The chemical problem at this site was to cover nonpolar side chains while accommodating the arginines and acidic residues interspersed among them, across a surface built from helices, strands and loops. The target was an SRPBCC domain-containing protein from Nocardia, possibly represented by a single domain, and the binder was a 73-residue minibinder. All structures and binding effects described here were computed, and none was measured.

Target sequence: MSRSRARLHTIDGYVLRFERDLVWQPPERLWSLLTEERTPAVGGPAPVRSTNAHVEAGELVGVEPPRRLEYRWRHDGAVAGTVRWSFEADPDLGVRVELRQTLPDGLARLRPELLAAWHVQLELFFAATQGDIRCPWPADRVAALTARYAAGLGE

Starting binder sequence: SKKYTILYTEFDADGNPSEPKPYTFTDSLDEIYRAKAIAEKNLFDAAAAGNWLLTNEAQEHLLIVLRAEREAR

Predicted complex (target, then binder):
């Protein structure tokens, strides 16, 4: 199973990071999937589909196609931090994906759920690069990963 | 010489996966190319079967082969 690494600090709260290599996909392909073929612009709405139930995508704050998309995220209607997707070409493998999310101390309890949901969303994202693979949200896997992440965080 | 092991799965006509099968190879380019063919087929077959979890696993094992190739060249 692919492993994701989370980091648990910032100046103002916590930063969650995932890094993953994806075979034979150029950054442009991932960009098209992430933005659903739309043209994002700073200040506009983030045109990203997210299956992470805790993350409501908000205003774009950074757009550098095909390499970087950054947007504010909200939880229960309130701005909670930023999410950044970064794609870096790797000439031998394909592309390195980084997902980085900041969150305030008041939402630290959500870390296991956030980590698990991103983990599964990244698995589904990669599967989408390989073809039209349809899957209902895999709640059992998300729950199992939530428990694993909670154990790793000492919660 | 370095040794590597990957896992791969075979799919029947209905798309049902076999138990995972090991394949061991060394850092010889000839062996790496054979392992790459196995891992590439596994990725293609898992995606064609619509099995997103095994598609992700196939990618991880293909990455093992691709990293071995880079190191061997």
């Amino acid at each position: 199973m692919s492993r994701s690494r989370a980091r648990l600090h910032t100046i103002d709260g916590y930063v969650l990071r995932f890094e993953r290599d994806l075979v034979w996909q150029p950054p442009e392909r991932l960009w098209s999937l992430l933005t659903e073929e739309r043209t994002p612009a700073v200040g506009g709405p983030a045109p990203v589909r997210s299956t992470n139930a805790h993350v409501e995508a908000g205003e774009l704050v950074g757009v550098e196609p095909p390499r970087r998309l950054e947007y504010r995220w909200r939880h229960d209607g309130a701005v909670a931090g930023t999410v950044r997707w970064s794609f870096e070409a790797d000439p031998d493998l394909g592309v390195r994906v980084e997902l980085r999310q900041t969150l305030p101390d008041g939402l630290a309890r959500l870390r296991p759920e956030l980590l698990a949901a991103w983990h599964v969303q990244l698995e589904l994202f990669f599967a989408a690069t390989q073809g039209d693979i349809r899957c209902p949200w895999p709640a059992d896997r998300v729950a199992a990963l939530t428990a694993r992440y909670a154990a790793g965080l000492g919660e | 010489s370095k040794k590597y092991t990957i896992l791969y799965t075979e799919f029947d006509a209905d798309g049902n996966p076999s138990e995972p099968k090991p394949y061991t190879f060394t850092d010889s380019l000839d062996e790496i190319y054979r392992a790459k063919a196995i891992a590439e087929k596994n990725l293609f077959d898992a995606a064609a079967a619509g099995n997103w979890l095994l598609t992700n696993e196939a990618q991880e094992h293909l990455l093992i082969v691709l990293r071995a190739e880079r190191e061997a060249r």

The binder engaged the target mainly through its second helix, with Glu40 and Leu43 contributing from the first. Each design carried one substitution in the binder and was compared with the running best, initially the starting sequence.

Leu53 to Gly was expected to reduce affinity sharply. The leucine had rested against target Arg141, whereas glycine kept no steady contact, and binder Leu43 and Thr55 lost touch with target Phe126. Glycine also favors helices poorly, so a less stable second helix may have compounded the lost packing.

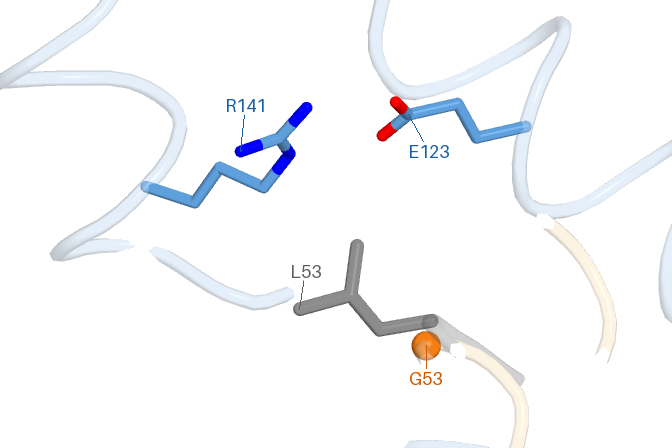
Leu53 to Gly near target Glu123 and Arg141, with the old side chain in gray, the new one in orange and target residues in blue. The close-ups each come from a single predicted structure, whose polar contacts are dashed; the text follows the consensus of the predictions, so the two can differ.

Arg70 to Gln was expected to reduce affinity. Near the end of the second helix, the arginine had formed salt bridges with target Asp90 and Asp92 and lain against Leu93. Glutamine offered only a hydrogen bond to Asp92, probably a poor exchange for charge pairing, and binder Leu63 also parted from target Leu93.

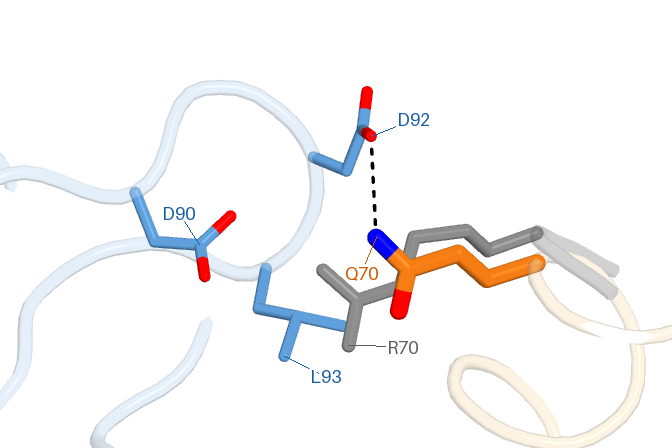
Arg70 to Gln beside target Asp90, Asp92 and Leu93.

For Arg70 to Glu, the expected reduction in affinity was large. The salt bridges gave way to a negative charge close to target Asp92, suggesting repulsion on top of lost attraction. Farther away, binder Gln59 lost its hydrogen bond to the backbone of target Val23.

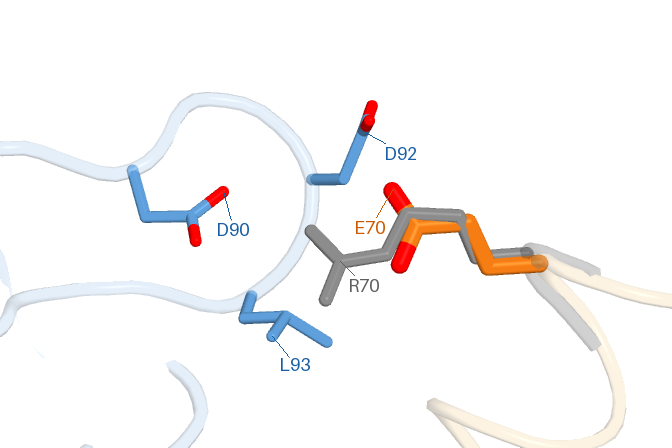
Arg70 to Glu with target Asp90, Asp92 and Leu93.

Arg70 to Gly was also expected to reduce affinity, though less severely than glutamate. Glycine retained none of the arginine's contacts. Having no side chain beside the target's aspartates was apparently less costly than presenting a like charge.

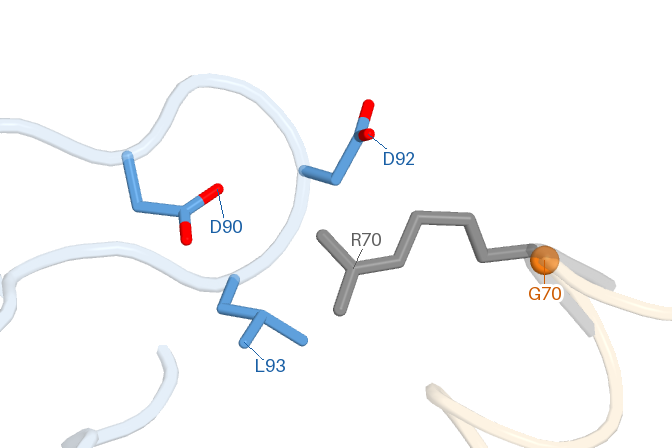
Arg70 to Gly near target Asp90, Asp92 and Leu93.

Leu62 to Val left the expected affinity about the same. Both side chains reached from the second helix to target Val23 and Trp24, so this nonpolar patch seemed to accept the shorter group. The running best kept its leucine.

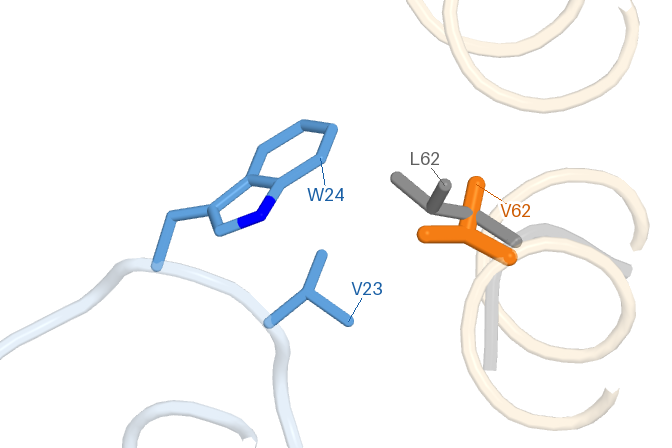
Leu62 to Val against target Val23 and Trp24.

With Gly50 to Leu, affinity was expected to fall steeply. The glycine, in the loop preceding the second helix, had only grazed target Ile133, and the variant could not be placed reliably on the target. Glycine permits backbone angles unfavorable to leucine, so the turn may have been strained, although crowding was also possible.

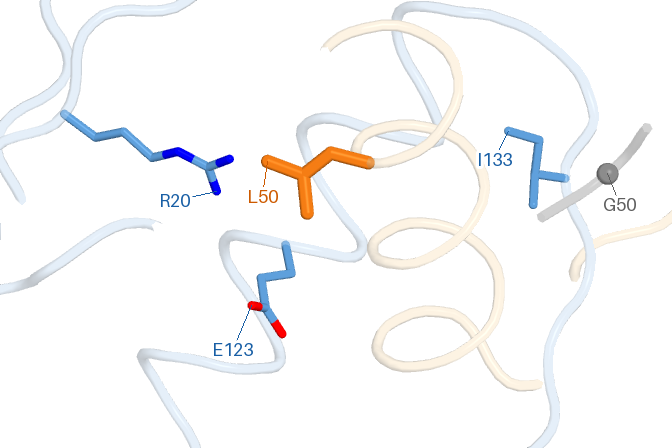
Gly50 to Leu, overlaid on the earlier design's pose, with target Arg20, Glu123 and Ile133.

Leu63 to Arg was expected to reduce affinity greatly. The leucine had sat on the second helix against target Asp21, Val23 and Leu93, but the arginine variant yielded no dependable binding arrangement. A charge may have been hard to accommodate beside the valine and leucine, despite the nearby aspartate.

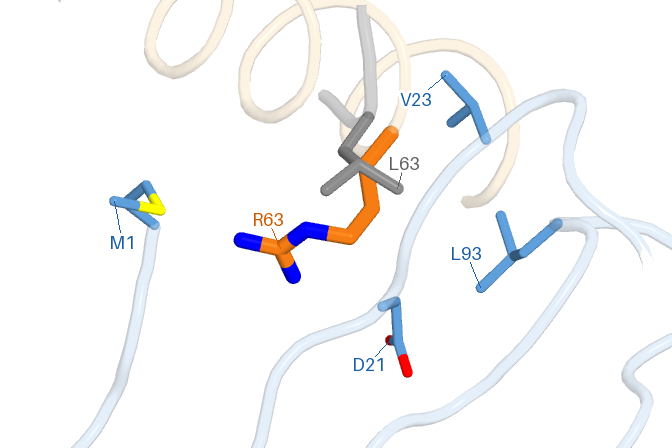
Leu63 to Arg with target Met1, Asp21, Val23 and Leu93.

A reduction in affinity was expected from Leu63 to Trp. Tryptophan touched the same target residues as leucine, and binder Glu60 gained a hydrogen bond to the backbone of target Met1. However, binder Arg67 lost its salt bridge to target Asp21, and binder Gln59 its bond to the Val23 backbone. The bulky ring probably disturbed these neighboring polar pairs.

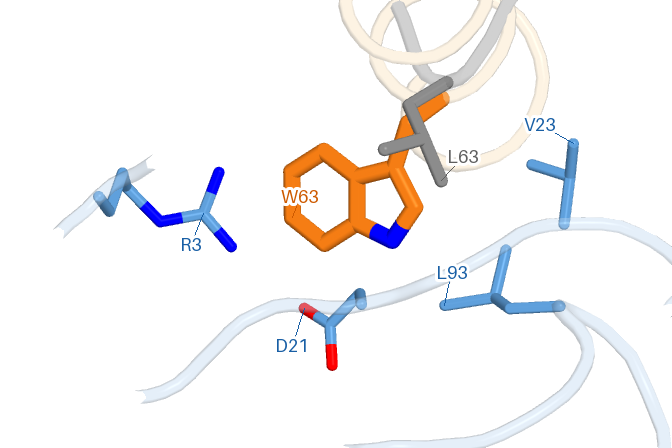
Leu63 to Trp among target Arg3, Asp21, Val23 and Leu93.

Thr55 to Ile made no appreciable difference to the expected affinity. From the second helix, threonine had contacted target Phe126, Gln130 and Ile133, and isoleucine kept these while adding Ala127. The extra nonpolar contact brought no evident advantage, and the running best was unchanged.

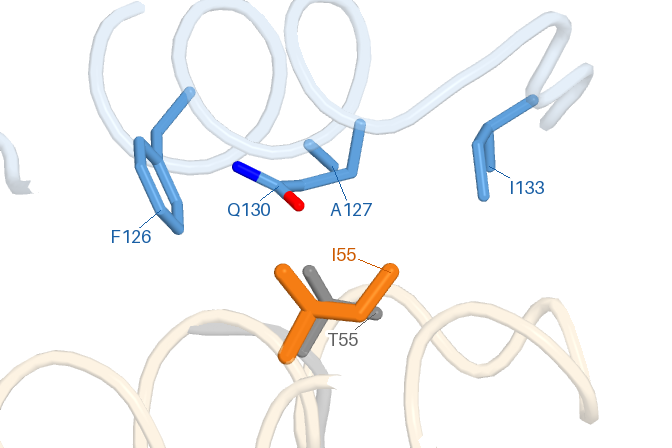
Thr55 to Ile with target Phe126, Ala127, Gln130 and Ile133.

Asn56 to Leu was expected to reduce affinity. The asparagine, also on the second helix, had hydrogen-bonded to target Arg20 and the backbone of Glu123. Leucine stayed against Glu123 and reached Phe126, but could make neither bond, while binder Leu43, Thr55 and Gln59 lost contact with Phe126. The position appeared to need polar bonding more than added nonpolar surface.

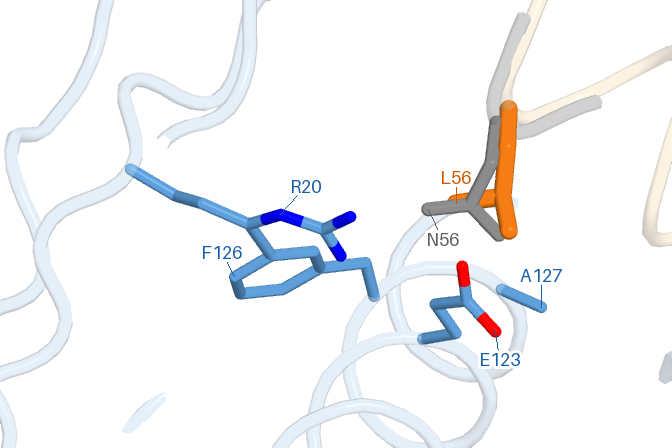
Asn56 to Leu near target Arg20, Glu123, Phe126 and Ala127.

Trp52 to Tyr was expected to enhance affinity, and this design became the running best. At the start of the second helix, tryptophan had touched target Glu123, Leu124, Cys135, Pro138 and Arg141. Tyrosine preserved all but the Arg141 contact. The smaller ring may have fitted more comfortably, but the contacts alone did not explain the gain.

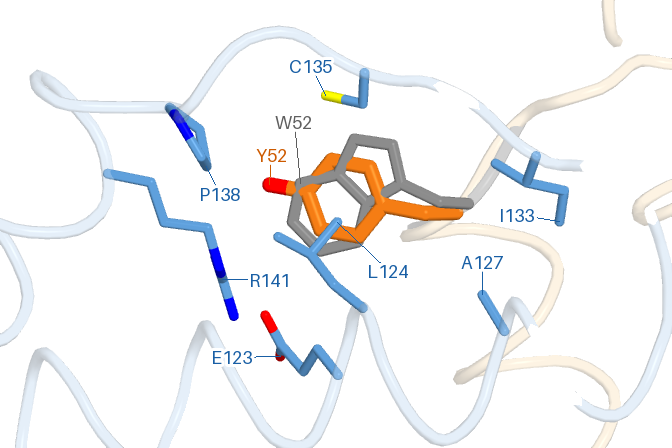
Trp52 to Tyr among target Glu123, Leu124, Cys135, Pro138 and Arg141.

After Glu40 to Tyr, the expected affinity was essentially unchanged. Both residues leaned from the first helix onto target Trp24, and an aromatic ring apparently served no better than glutamate. The substitution was not carried forward.

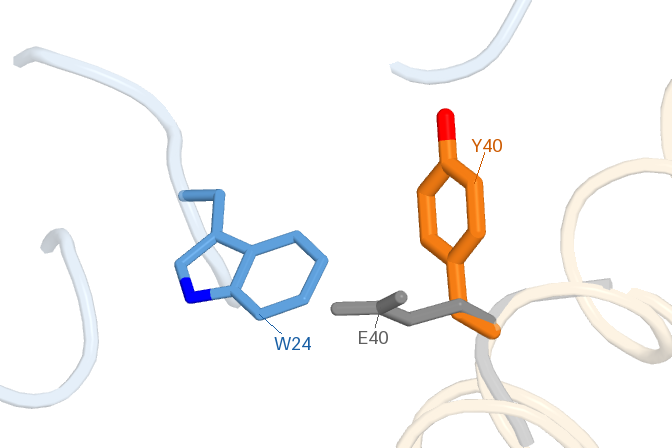
Glu40 to Tyr beside target Trp24.

Leu63 to Tyr was expected to leave affinity much as it was. Tyrosine maintained the leucine's contacts with target Asp21, Val23 and Leu93. Like tryptophan, it cost binder Arg67 its salt bridge to Asp21, but it formed its own hydrogen bond to that aspartate, which may have compensated. Leucine remained in the running best.

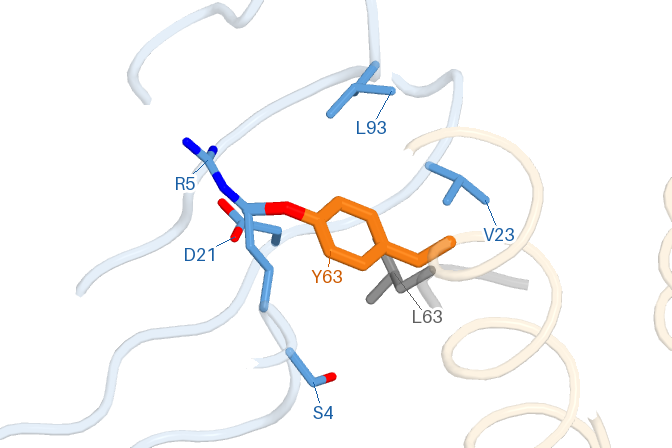
Leu63 to Tyr with target Asp21, Val23 and Leu93.

Thr55 to Ile, now in the presence of binder Tyr52, was expected to enhance affinity and joined the running best. Here threonine had touched target Gln130 and Ile133, to which isoleucine added Ala127. Binder Gln59 also moved its hydrogen bond from the backbone of target Val23 to that of Phe126. Because the Ala127 contact had previously brought no gain, the benefit may have depended on the smaller ring at position 52, one helical turn away.

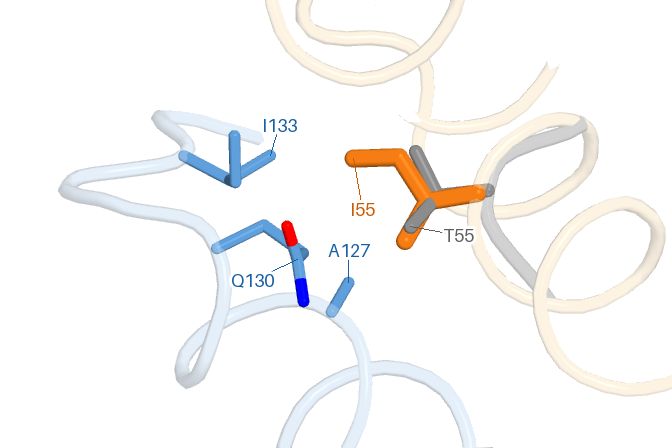
Thr55 to Ile against target Ala127, Gln130 and Ile133.

A large loss of affinity was expected for Gln59 to Val. From the middle of the second helix, glutamine had lain against target Leu22 and Phe126 while bonding to the Phe126 backbone. With valine, the binder's placement became uncertain. The short, branched side chain presumably lacked both the reach and the polar tip needed there.

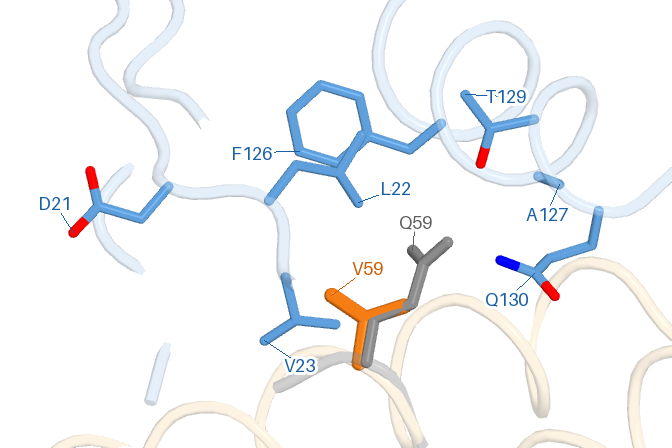
Gln59 to Val, overlaid on the earlier design's pose, with target Leu22, Val23 and Phe126.

Arg70 to Lys was expected to reduce affinity. Lysine kept a salt bridge to target Asp92 but not the arginine's contacts with Asp90 and Leu93, and binder Gln59 switched back from target Phe126 to the Val23 backbone. Positive charge alone seemed insufficient, probably because arginine's broader guanidinium group could span both aspartates.

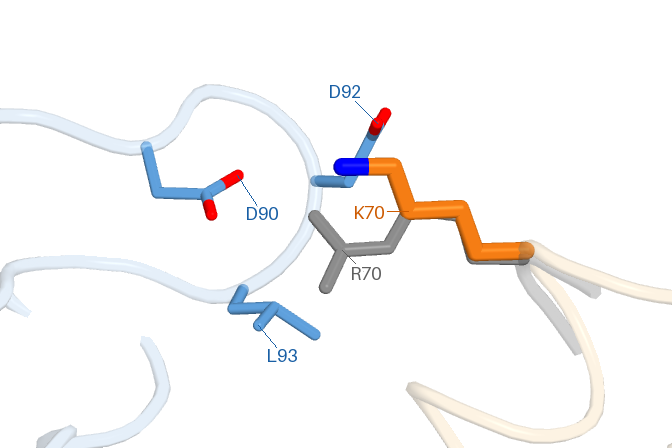
Arg70 to Lys near target Asp90, Asp92 and Leu93.

Gln59 to Glu had little effect on the expected affinity and was not retained. Glutamate stayed against target Leu22, exchanged the Phe126 contacts for packing and a backbone hydrogen bond at Val23, and formed a salt bridge with Arg20. Binder Glu60 lost its own bridge to Arg20, while binder Ile55 and Arg67 parted from target Ile133 and Leu93, respectively. Gains and losses appeared to cancel.

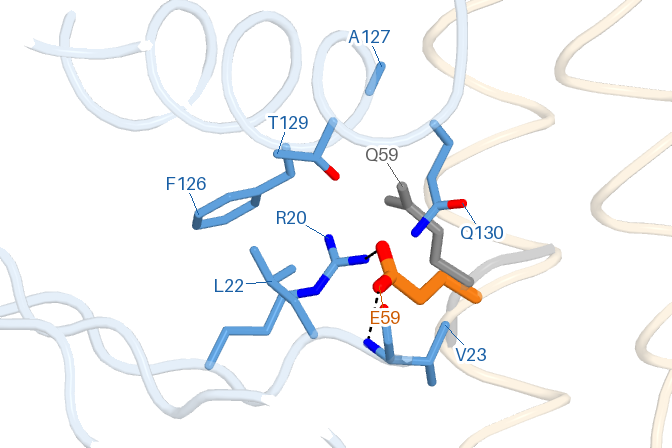
Gln59 to Glu with target Arg20, Leu22, Val23 and Phe126.

The best design overall combined Trp52 to Tyr with Thr55 to Ile. It was expected to enhance affinity greatly over the starting binder, and its interface was predicted with confidence.

Final binder sequence: SKKYTILYTEFDADGNPSEPKPYTFTDSLDEIYRAKAIAEKNLFDAAAAGNYLLINEAQEHLLIVLRAEREAR

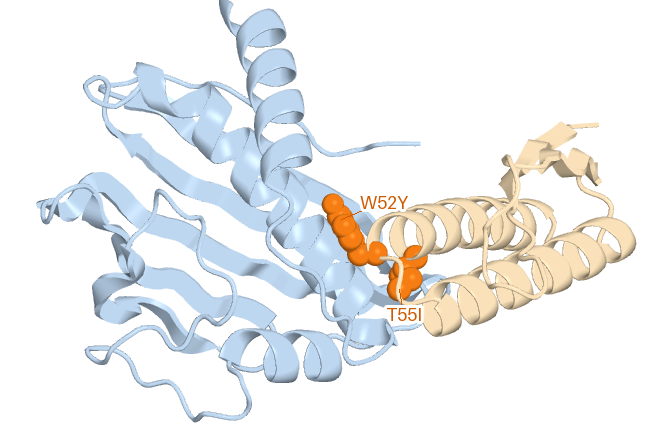
The whole final complex, with the target in pale blue, the binder in pale orange and the side chains that differ from the start as orange spheres.

For this target, the predictions favored an interface carried by the binder's second helix. At its start, they preferred Tyr52 against target Leu124, Cys135 and Pro138, accompanied by a nonpolar Ile55 against Ala127 and Ile133, with Leu53 retained beside Arg141. In the middle, they favored side chains able to hydrogen-bond to the target backbone: asparagine at position 56 and glutamine or glutamate at 59. Along target Val23, Trp24 and Leu93, leucine or valine suited binder position 62, and leucine or tyrosine suited 63. At the far end, arginine at position 70, paired with target Asp90 and Asp92, outperformed every replacement tried. Binder Glu60, Leu66 and Arg67 also made contacts but were never varied, while position 40 accepted either glutamate or tyrosine.

The predictions disfavored removing the side chain at binder position 53, replacing the loop's Gly50 with leucine, putting the aliphatic residues tested at 56 or 59, placing arginine or tryptophan at 63, and bringing a negative charge to the target's aspartates at position 70.